Designing a minibinder for a MarR family regulator

The site on this target, a DNA-binding MarR family transcriptional regulator from Longimicrobium, posed a problem of mixed chemistry. Its largely helical surface placed hydrophobic side chains among many arginines and several acidic residues. A binder had to cover the nonpolar parts without stranding a charge or crowding like charges together.

Target sequence: MPDRPIPPATRLWVSLARTYRHVSRRQARALAEVGLSVPQFDVLATLVRSPECGPRMGELSDRLLVTEGNVTGLVSRLEDAGLARRGPDPADARAVRVQLTDEGRALALRAVPRVEAELDAVFEGVPEVEMRQLQRLMRRARRSEPR

Starting binder, 94 residues: MRRLVERLHRAHERIMAKYDDEDSDDYSLTELARAARVSLRRAVERAGGYEDARRAVFEVFHFMLGGSDNKEARREAEEEAERILREAYERGLR

Predicted structure:
Amino acid sequence: MPDRPIPPATRLWVSLARTYRHVSRRQARALAEVGLSVPQFDVLATLVRSPECGPRMGELSDRLLVTEGNVTGLVSRLEDAGLARRGPDPADARAVRVQLTDEGRALALRAVPRVEAELDAVFEGVPEVEMRQLQRLMRRARRSEPR
Amino acid sequence: MRRLVERLHRAHERIMAKYDDEDSDDYSLTELARAARVSLRRAVERAGGYEDARRAVFEVFHFMLGGSDNKEARREAEEEAERILREAYERGLR
Repeated sequence: MPDRPIPPATRLWVSLARTYRHVSRRQARALAEVGLSVPQFDVLATLVRSPECGPRMGELSDRLLVTEGNVTGLVSRLEDAGLARRGPDPADARAVRVQLTDEGRALALRAVPRVEAELDAVFEGVPEVEMRQLQRLMRRARRSEPR
Repeated sequence: MRRLVERLHRAHERIMAKYDDEDSDDYSLTELARAARVSLRRAVERAGGYEDARRAVFEVFHFMLGGSDNKEARREAEEEAERILREAYERGLR
């Protein structure tokens, strides 16, 4: 066991996971300054990038960047805070879509510079060319889907 | 005010469509421009003057392009928005 080299993919994954954890902790502290958790910001930012009528709950869940599970509970808490609301689907009055309030939109936009400052600090000194190369490699890894 | 917002929407959507890469798995710039309509309208409606409007509109562009690194699309959108806003405020936007 001690003499067997760790496979390159394993080393890469551990490095990515530790980087993600490091970034997530920095972002959580920055978002706390505006009263948001990372999952709450994930929902709000996703809604800013959605059409005004908003996505259905399942569509929202599929579009979230880092959040898994309990999306209904997240939306309910955002509603209680006045940051989001549910509304009827114009194509099907029985279906429900999730929409931003004006307050939720404003908060999401104010939070972005704080999140970006943490990313800038983490990647300080990394040339843009190398960041683009890393993005390409990560995209390539995601395209190797089962089936 | 309505006229200004419509001019901004049209310019933004035209410019984003010009740079849209249909084969990319990144965000569609055309879809992002359509999604930006509400945020742009709010930015202009709530602004207290030209500099405030310019800043707020540029923040919307920044937000919408955060998932895309097309610097040229952003630069062109910002330049055109600045021109449109300056003209509107010189004519006495109310």

The structures and binding changes described here all came from a model's predictions, not from measurement. Each variant was made from the best design so far and compared with it. Target residues are labelled as such; all others belong to the binder.

1. D25E+F63Y ranked worse and was set aside. In the starting design, D25 lay against target R139, and F63 of helix 3 nestled among target A45, V48, R49, A108, L109 and V112. The model could not place the variant reliably. A tyrosine hydroxyl may have suited that mostly nonpolar pocket poorly, although the longer acid at position 25 could also have been responsible.

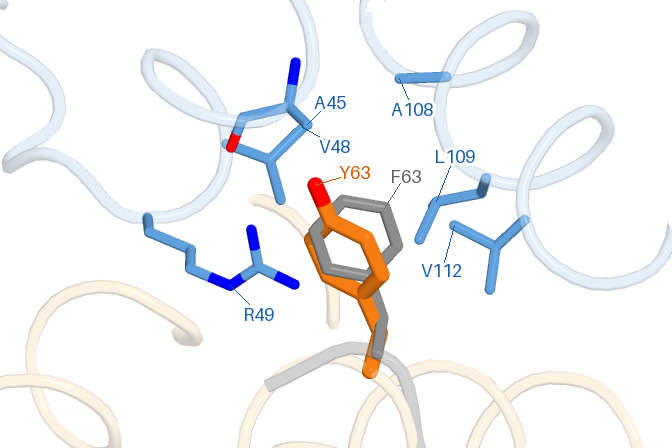
F63Y overlaid on the earlier design's pose near target V48, R49, L109 and V112, with the old side chain gray, the new one orange and target residues blue. Throughout, dashed lines are the polar contacts of just the one model drawn; only those that persist from model to model count as bonds in the text.

2. E59L+M64F+N70F was far more likely to bind, by the model, and became the best design so far. E59 had had no steady partner, whereas leucine packed against target L109, R110 and P113. Position 64 moved from target R49 to target V48, and F70, like the asparagine before it, made no lasting contact. Extending the nonpolar face of helix 3 plausibly explained the gain, though no substitution was tested alone.

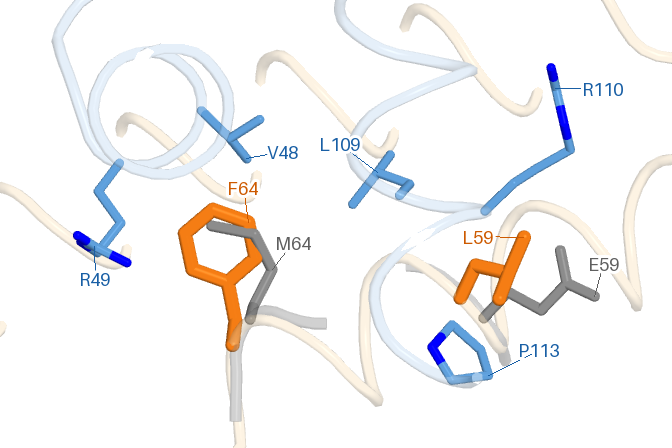
E59L and M64F with target V48, R49, L109, R110 and P113.

3. A35G+L59I was predicted to be severely damaging and was discarded. A35 in helix 2 had rested on target R49, and L59 on target L109, R110 and P113; the variant had no dependable pose. Glycine removes a methyl group and loosens helices, while isoleucine branches closer to the backbone than leucine. Either could have spoiled the fit.

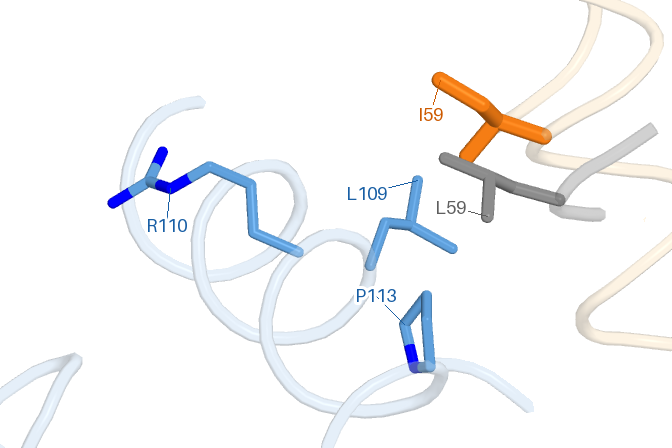
L59I beside target L109, R110 and P113.

4. E31S+L32I ranked far worse and was dropped. In helix 2, E31 had only grazed target R63, while L32 lay against target R49. No reliable complex emerged, so the new contacts were unknown. Isoleucine may have fitted the arginine's aliphatic stem less well, or the negative charge at position 31 may have mattered.

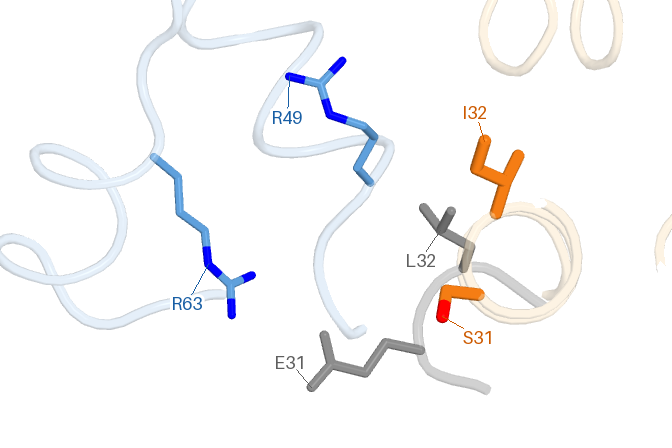
L32I and E31S superimposed on the earlier design's pose, with target R49 and R63.

5. H9N+R34E ranked better, and both substitutions were carried forward. Neither position, in helices 1 and 2 respectively, touched the target steadily before or after. Elsewhere, E31 gained a salt bridge to target R63, and D23 settled against target Q135. Reversing the charge at position 34 may have suited the arginine-rich surface, but any such effect was indirect.

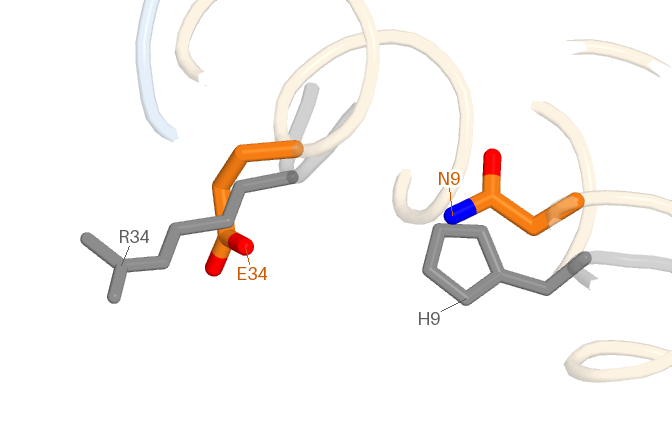
H9N and R34E, with no target residue near enough to draw.

6. D69L+A88G was predicted to be advantageous and became the best design so far. D69, in a loop, had brushed target E128 and M131; leucine packed onto that methionine. Replacing an acid near another acid with a nonpolar group probably helped. S68 also gained a hydrogen bond to target D120, although E72 drew close to the like-charged target E128. Position 88 in helix 4 remained without a partner.

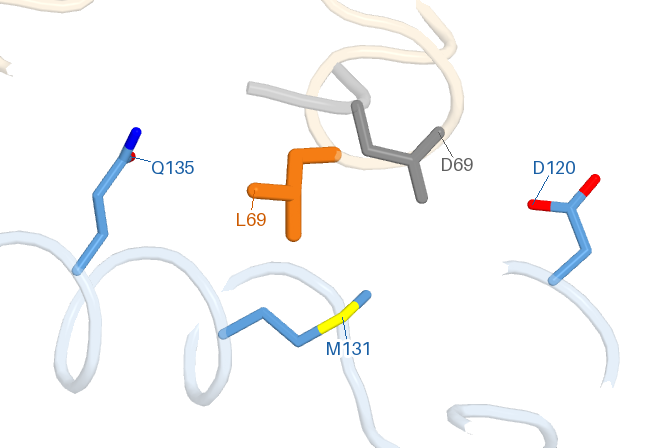
D69L with target D120, M131 and Q135.

7. R2E+L40I left the ranking essentially unchanged and was not kept. Neither helical position had a steady target contact in either form. H62 gained packing on target V112, P113 and E116, while D21 and E22 lost their hold on target Q135 and R139. These shifts may have offset one another.

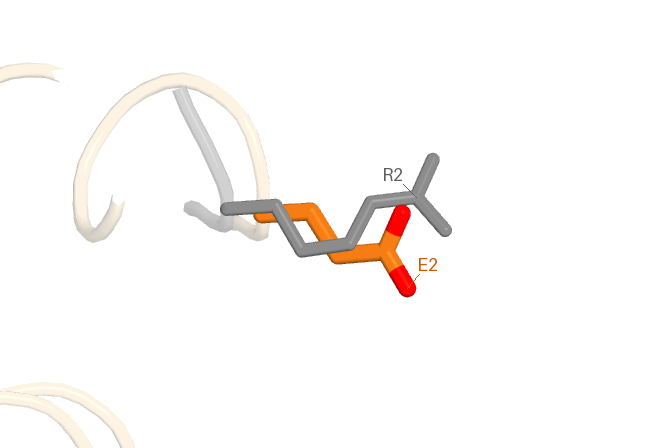
R2E, with no target residue within drawing range.

8. D21K+F63A was less likely to bind, by the model, and was rejected. Lysine lost the hydrogen bond from D21 to target Q135. Alanine still touched target V112 and made a backbone hydrogen bond to target R49, but gave up the ring's packing on target A45, V48, R49 and L109. The emptied pocket seemed the likelier cause, since variant 7 had lost the D21 bond without penalty.

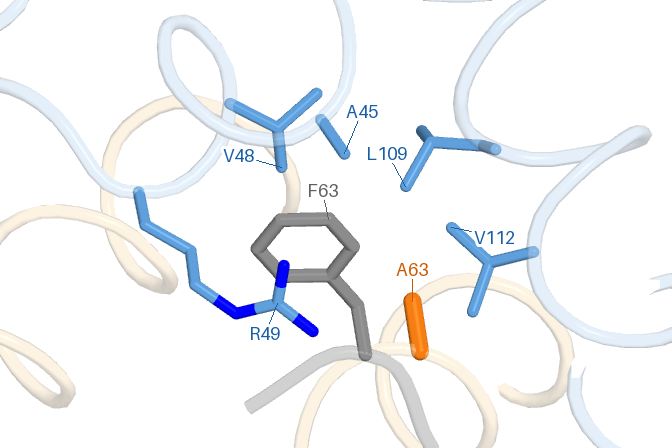
F63A among target A45, V48, R49, L109 and V112.

9. D25E+F63R ranked far worse and went no further. D25 had formed a salt bridge with target R142, and F63 had filled the pocket; the variant could not be positioned with confidence. Burying a positive charge among nonpolar residues and beside target R49 would probably be costly. As in variant 1, however, D25E could have shared the blame.

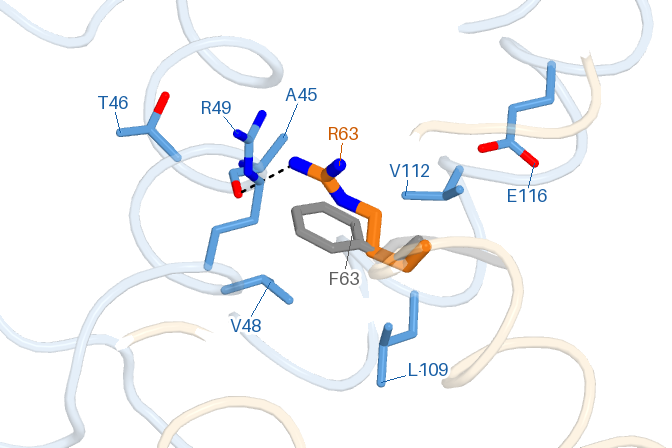
F63R with target A45, V48, R49, L109, V112 and E116.

10. D25S+K71T was predicted to be tolerated, with no gain, and was not adopted. Serine gave up the salt bridge to target R142. At the start of helix 4, K71 had scarcely reached target E128, whereas threonine hydrogen-bonded to it through both side chain and backbone. Either the D25 bridge was dispensable or the new bonds compensated for it.

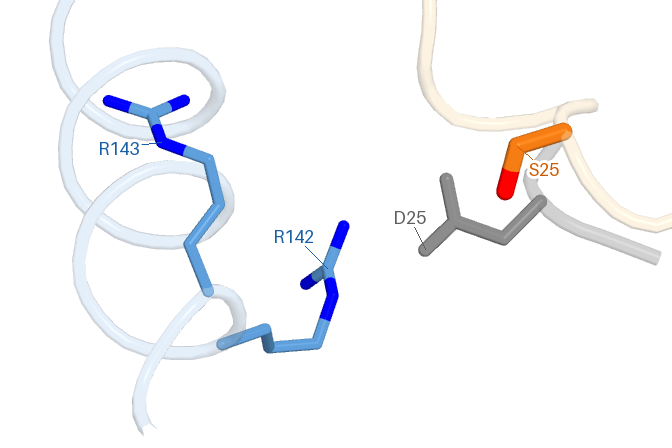
D25S near target R142 and R143.

11. D26P+R41Q ranked about the same, so the best design so far stood. The loop lost its backbone hydrogen bond from position 26 to target R63, and helix 2 its salt bridge from position 41 to target E52. D25 also let go of target R142. Such polar contacts compete with water and may have contributed little, though H62 and L69 gained contacts that could have masked a cost.

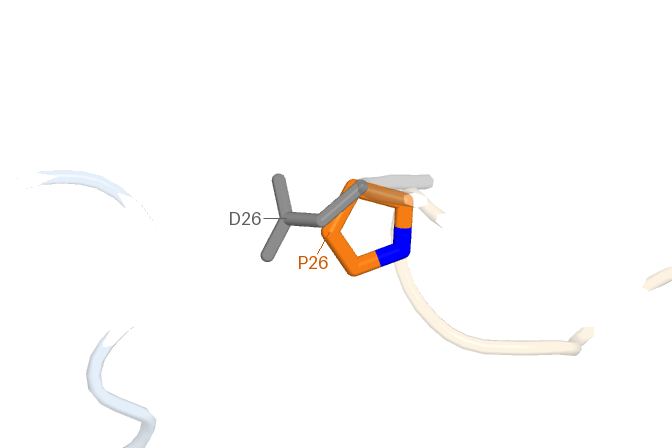
D26P, with no target residue close enough to show.

12. E31N+S39H+L69F was much less likely to bind, by the model, and was abandoned. Asparagine lost the salt bridge to target R63. S39 in helix 2 had hydrogen-bonded to target R105; histidine instead pressed against target R105 and V48 and bonded to the latter's backbone. F69 kept the contact with target M131. The lost charge or the added bulk may have hurt, but their effects could not be separated.

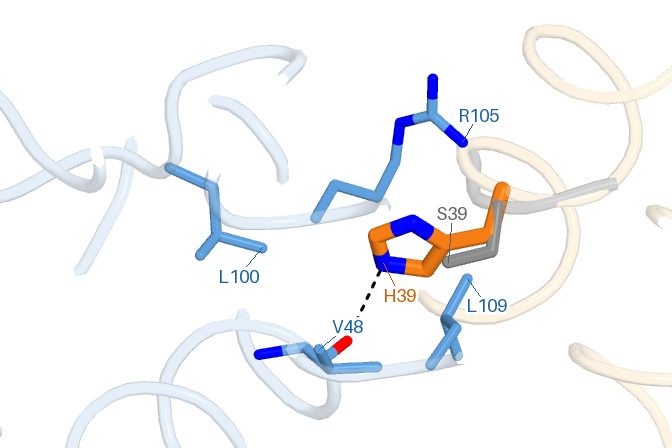
S39H with target V48, L100, R105 and L109.

13. R42Y+F64L was predicted to be strongly damaging and was not retained. R42 in helix 2 had paired with target E52 and D102, despite lying near the positive target R105. Tyrosine traded those salt bridges for packing on target D102, R105, A106 and L109, and L59 lost contact with that same leucine. L64 touched target V48 and R49. The new packing apparently could not replace the charge pairing, the ring at position 64, or both.

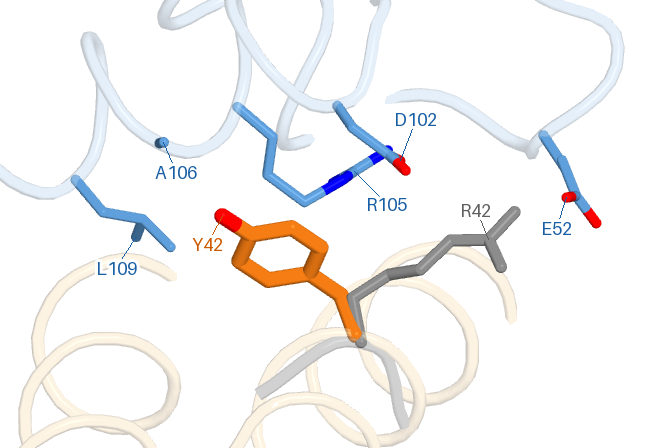
R42Y with target E52, D102, R105, A106 and L109.

14. R41Q+R46K+S68R made no appreciable difference to the ranking and was not taken forward. Position 41 again lost its bridge to target E52, while lysine at position 46 in helix 2 preserved the bridge to target D102. R68 exchanged serine's hydrogen bond to target D120 for bonds to the backbone of target F123 and V126, and lay against target M131. These positions seemed to accept alternative polar residues.

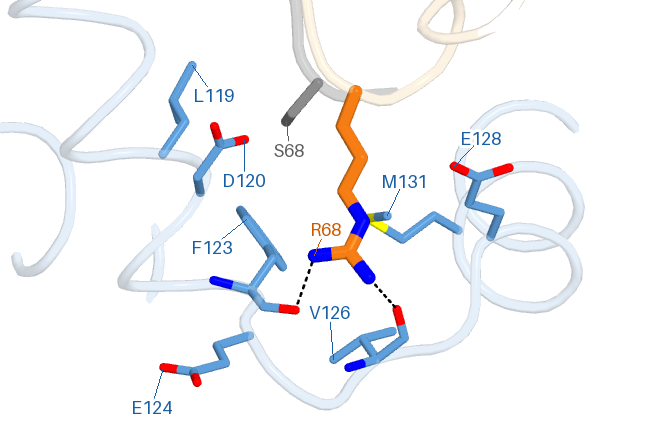
S68R with target D120, F123, V126 and M131.

15. D26L+V60F+F70K ranked far worse and was discarded. D26 had bonded through its backbone to target R63, V60 had lightly touched target L109, and F70 had skimmed target E128, R132 and Q135. The model found no trustworthy pose. A large ring at position 60 may have crowded helix 3, or lysine may have been repelled by target R132, but the cause remained unresolved.

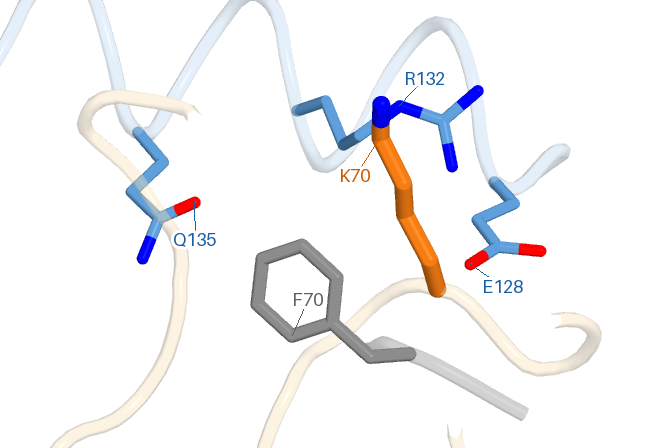
F70K placed on the earlier design's pose, near target E128, R132 and Q135.

16. H62R+F64L was far less likely to bind, by the model, and was rejected. H62 in helix 3 had only just reached target V112 and E116; arginine formed a salt bridge with the glutamate and packed on target P113. L64 still touched target V48, so these local contacts did not explain the decline. D21, E22 and D23 lost polar links to the target. F64L also appeared in variant 13, suggesting, without proving, that the ring mattered.

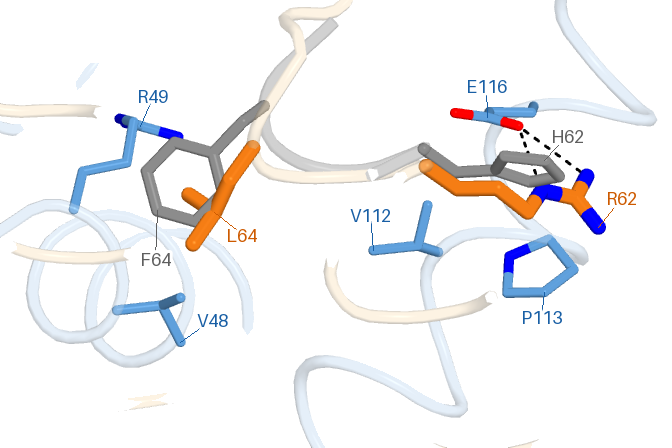
F64L and H62R with target V48, R49, V112, P113 and E116.

17. D25Y+V38R ranked worse and was not kept. Tyrosine abandoned the salt bridge to target R142 and lay on target R49. V38 in helix 2 had packed against target E52; arginine kept that contact, reached target P51 and hydrogen-bonded to the backbone of target S50. The added contacts did not account for the result, though the shift toward positive charge may have suited this basic surface poorly.

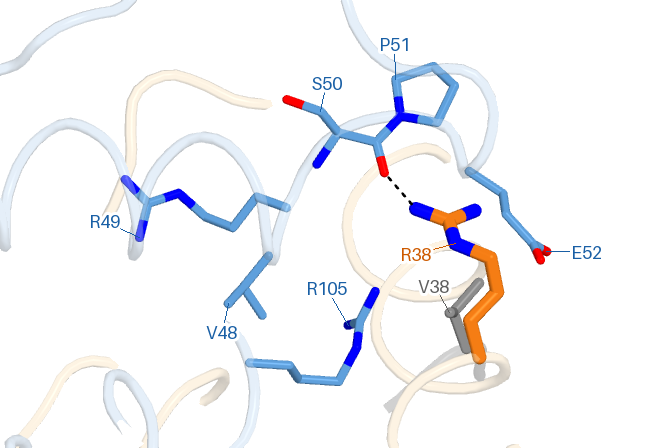
V38R with target R49, S50, P51, E52 and R105.

The best design overall was variant 6, which combined H9N+R34E+E59L+M64F+D69L+N70F+A88G. It ranked far better than the starting design, and its interface was predicted with confidence.

Final sequence: MRRLVERLNRAHERIMAKYDDEDSDDYSLTELAEAARVSLRRAVERAGGYEDARRAVFLVFHFFLGGSLFKEARREAEEEAERILREGYERGLR

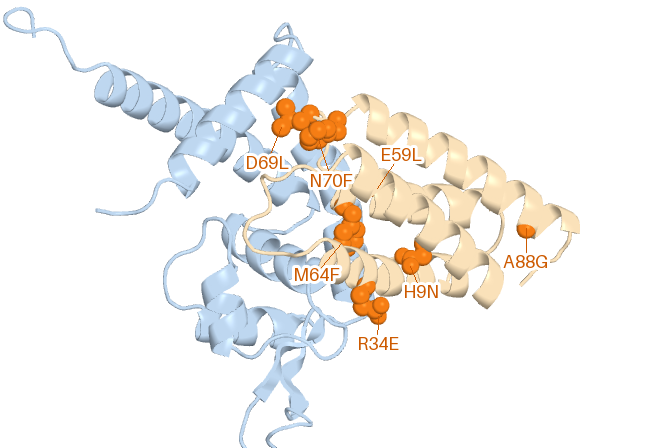
The final complex, with the target pale blue, the binder pale orange and side chains that differ from the start as orange spheres.

The predictions favored a nonpolar center on helix 3: F63 in the pocket formed by target A45, V48, R49, L109 and V112, flanked by L59 against target L109, R110 and P113 and by F64 against target V48. L32 and A35 covered target R49, and L69 added a separate hydrophobic contact with target M131.

Around that center, the model favored complementary charges, with E31 facing target R63, an acidic loop at positions 21–26 beside target R139 and R142, and R42 and a basic residue at position 46 facing the target's acids, E52 and D102. Positions 41 and 68 accepted other polar side chains. Because substitutions always came in groups, the warnings remained inferences: the predictions argued against shrinking F63 or making it polar, replacing F64 with leucine, putting isoleucine at position 32 or 59, and adding bulk at position 38, 39 or 60.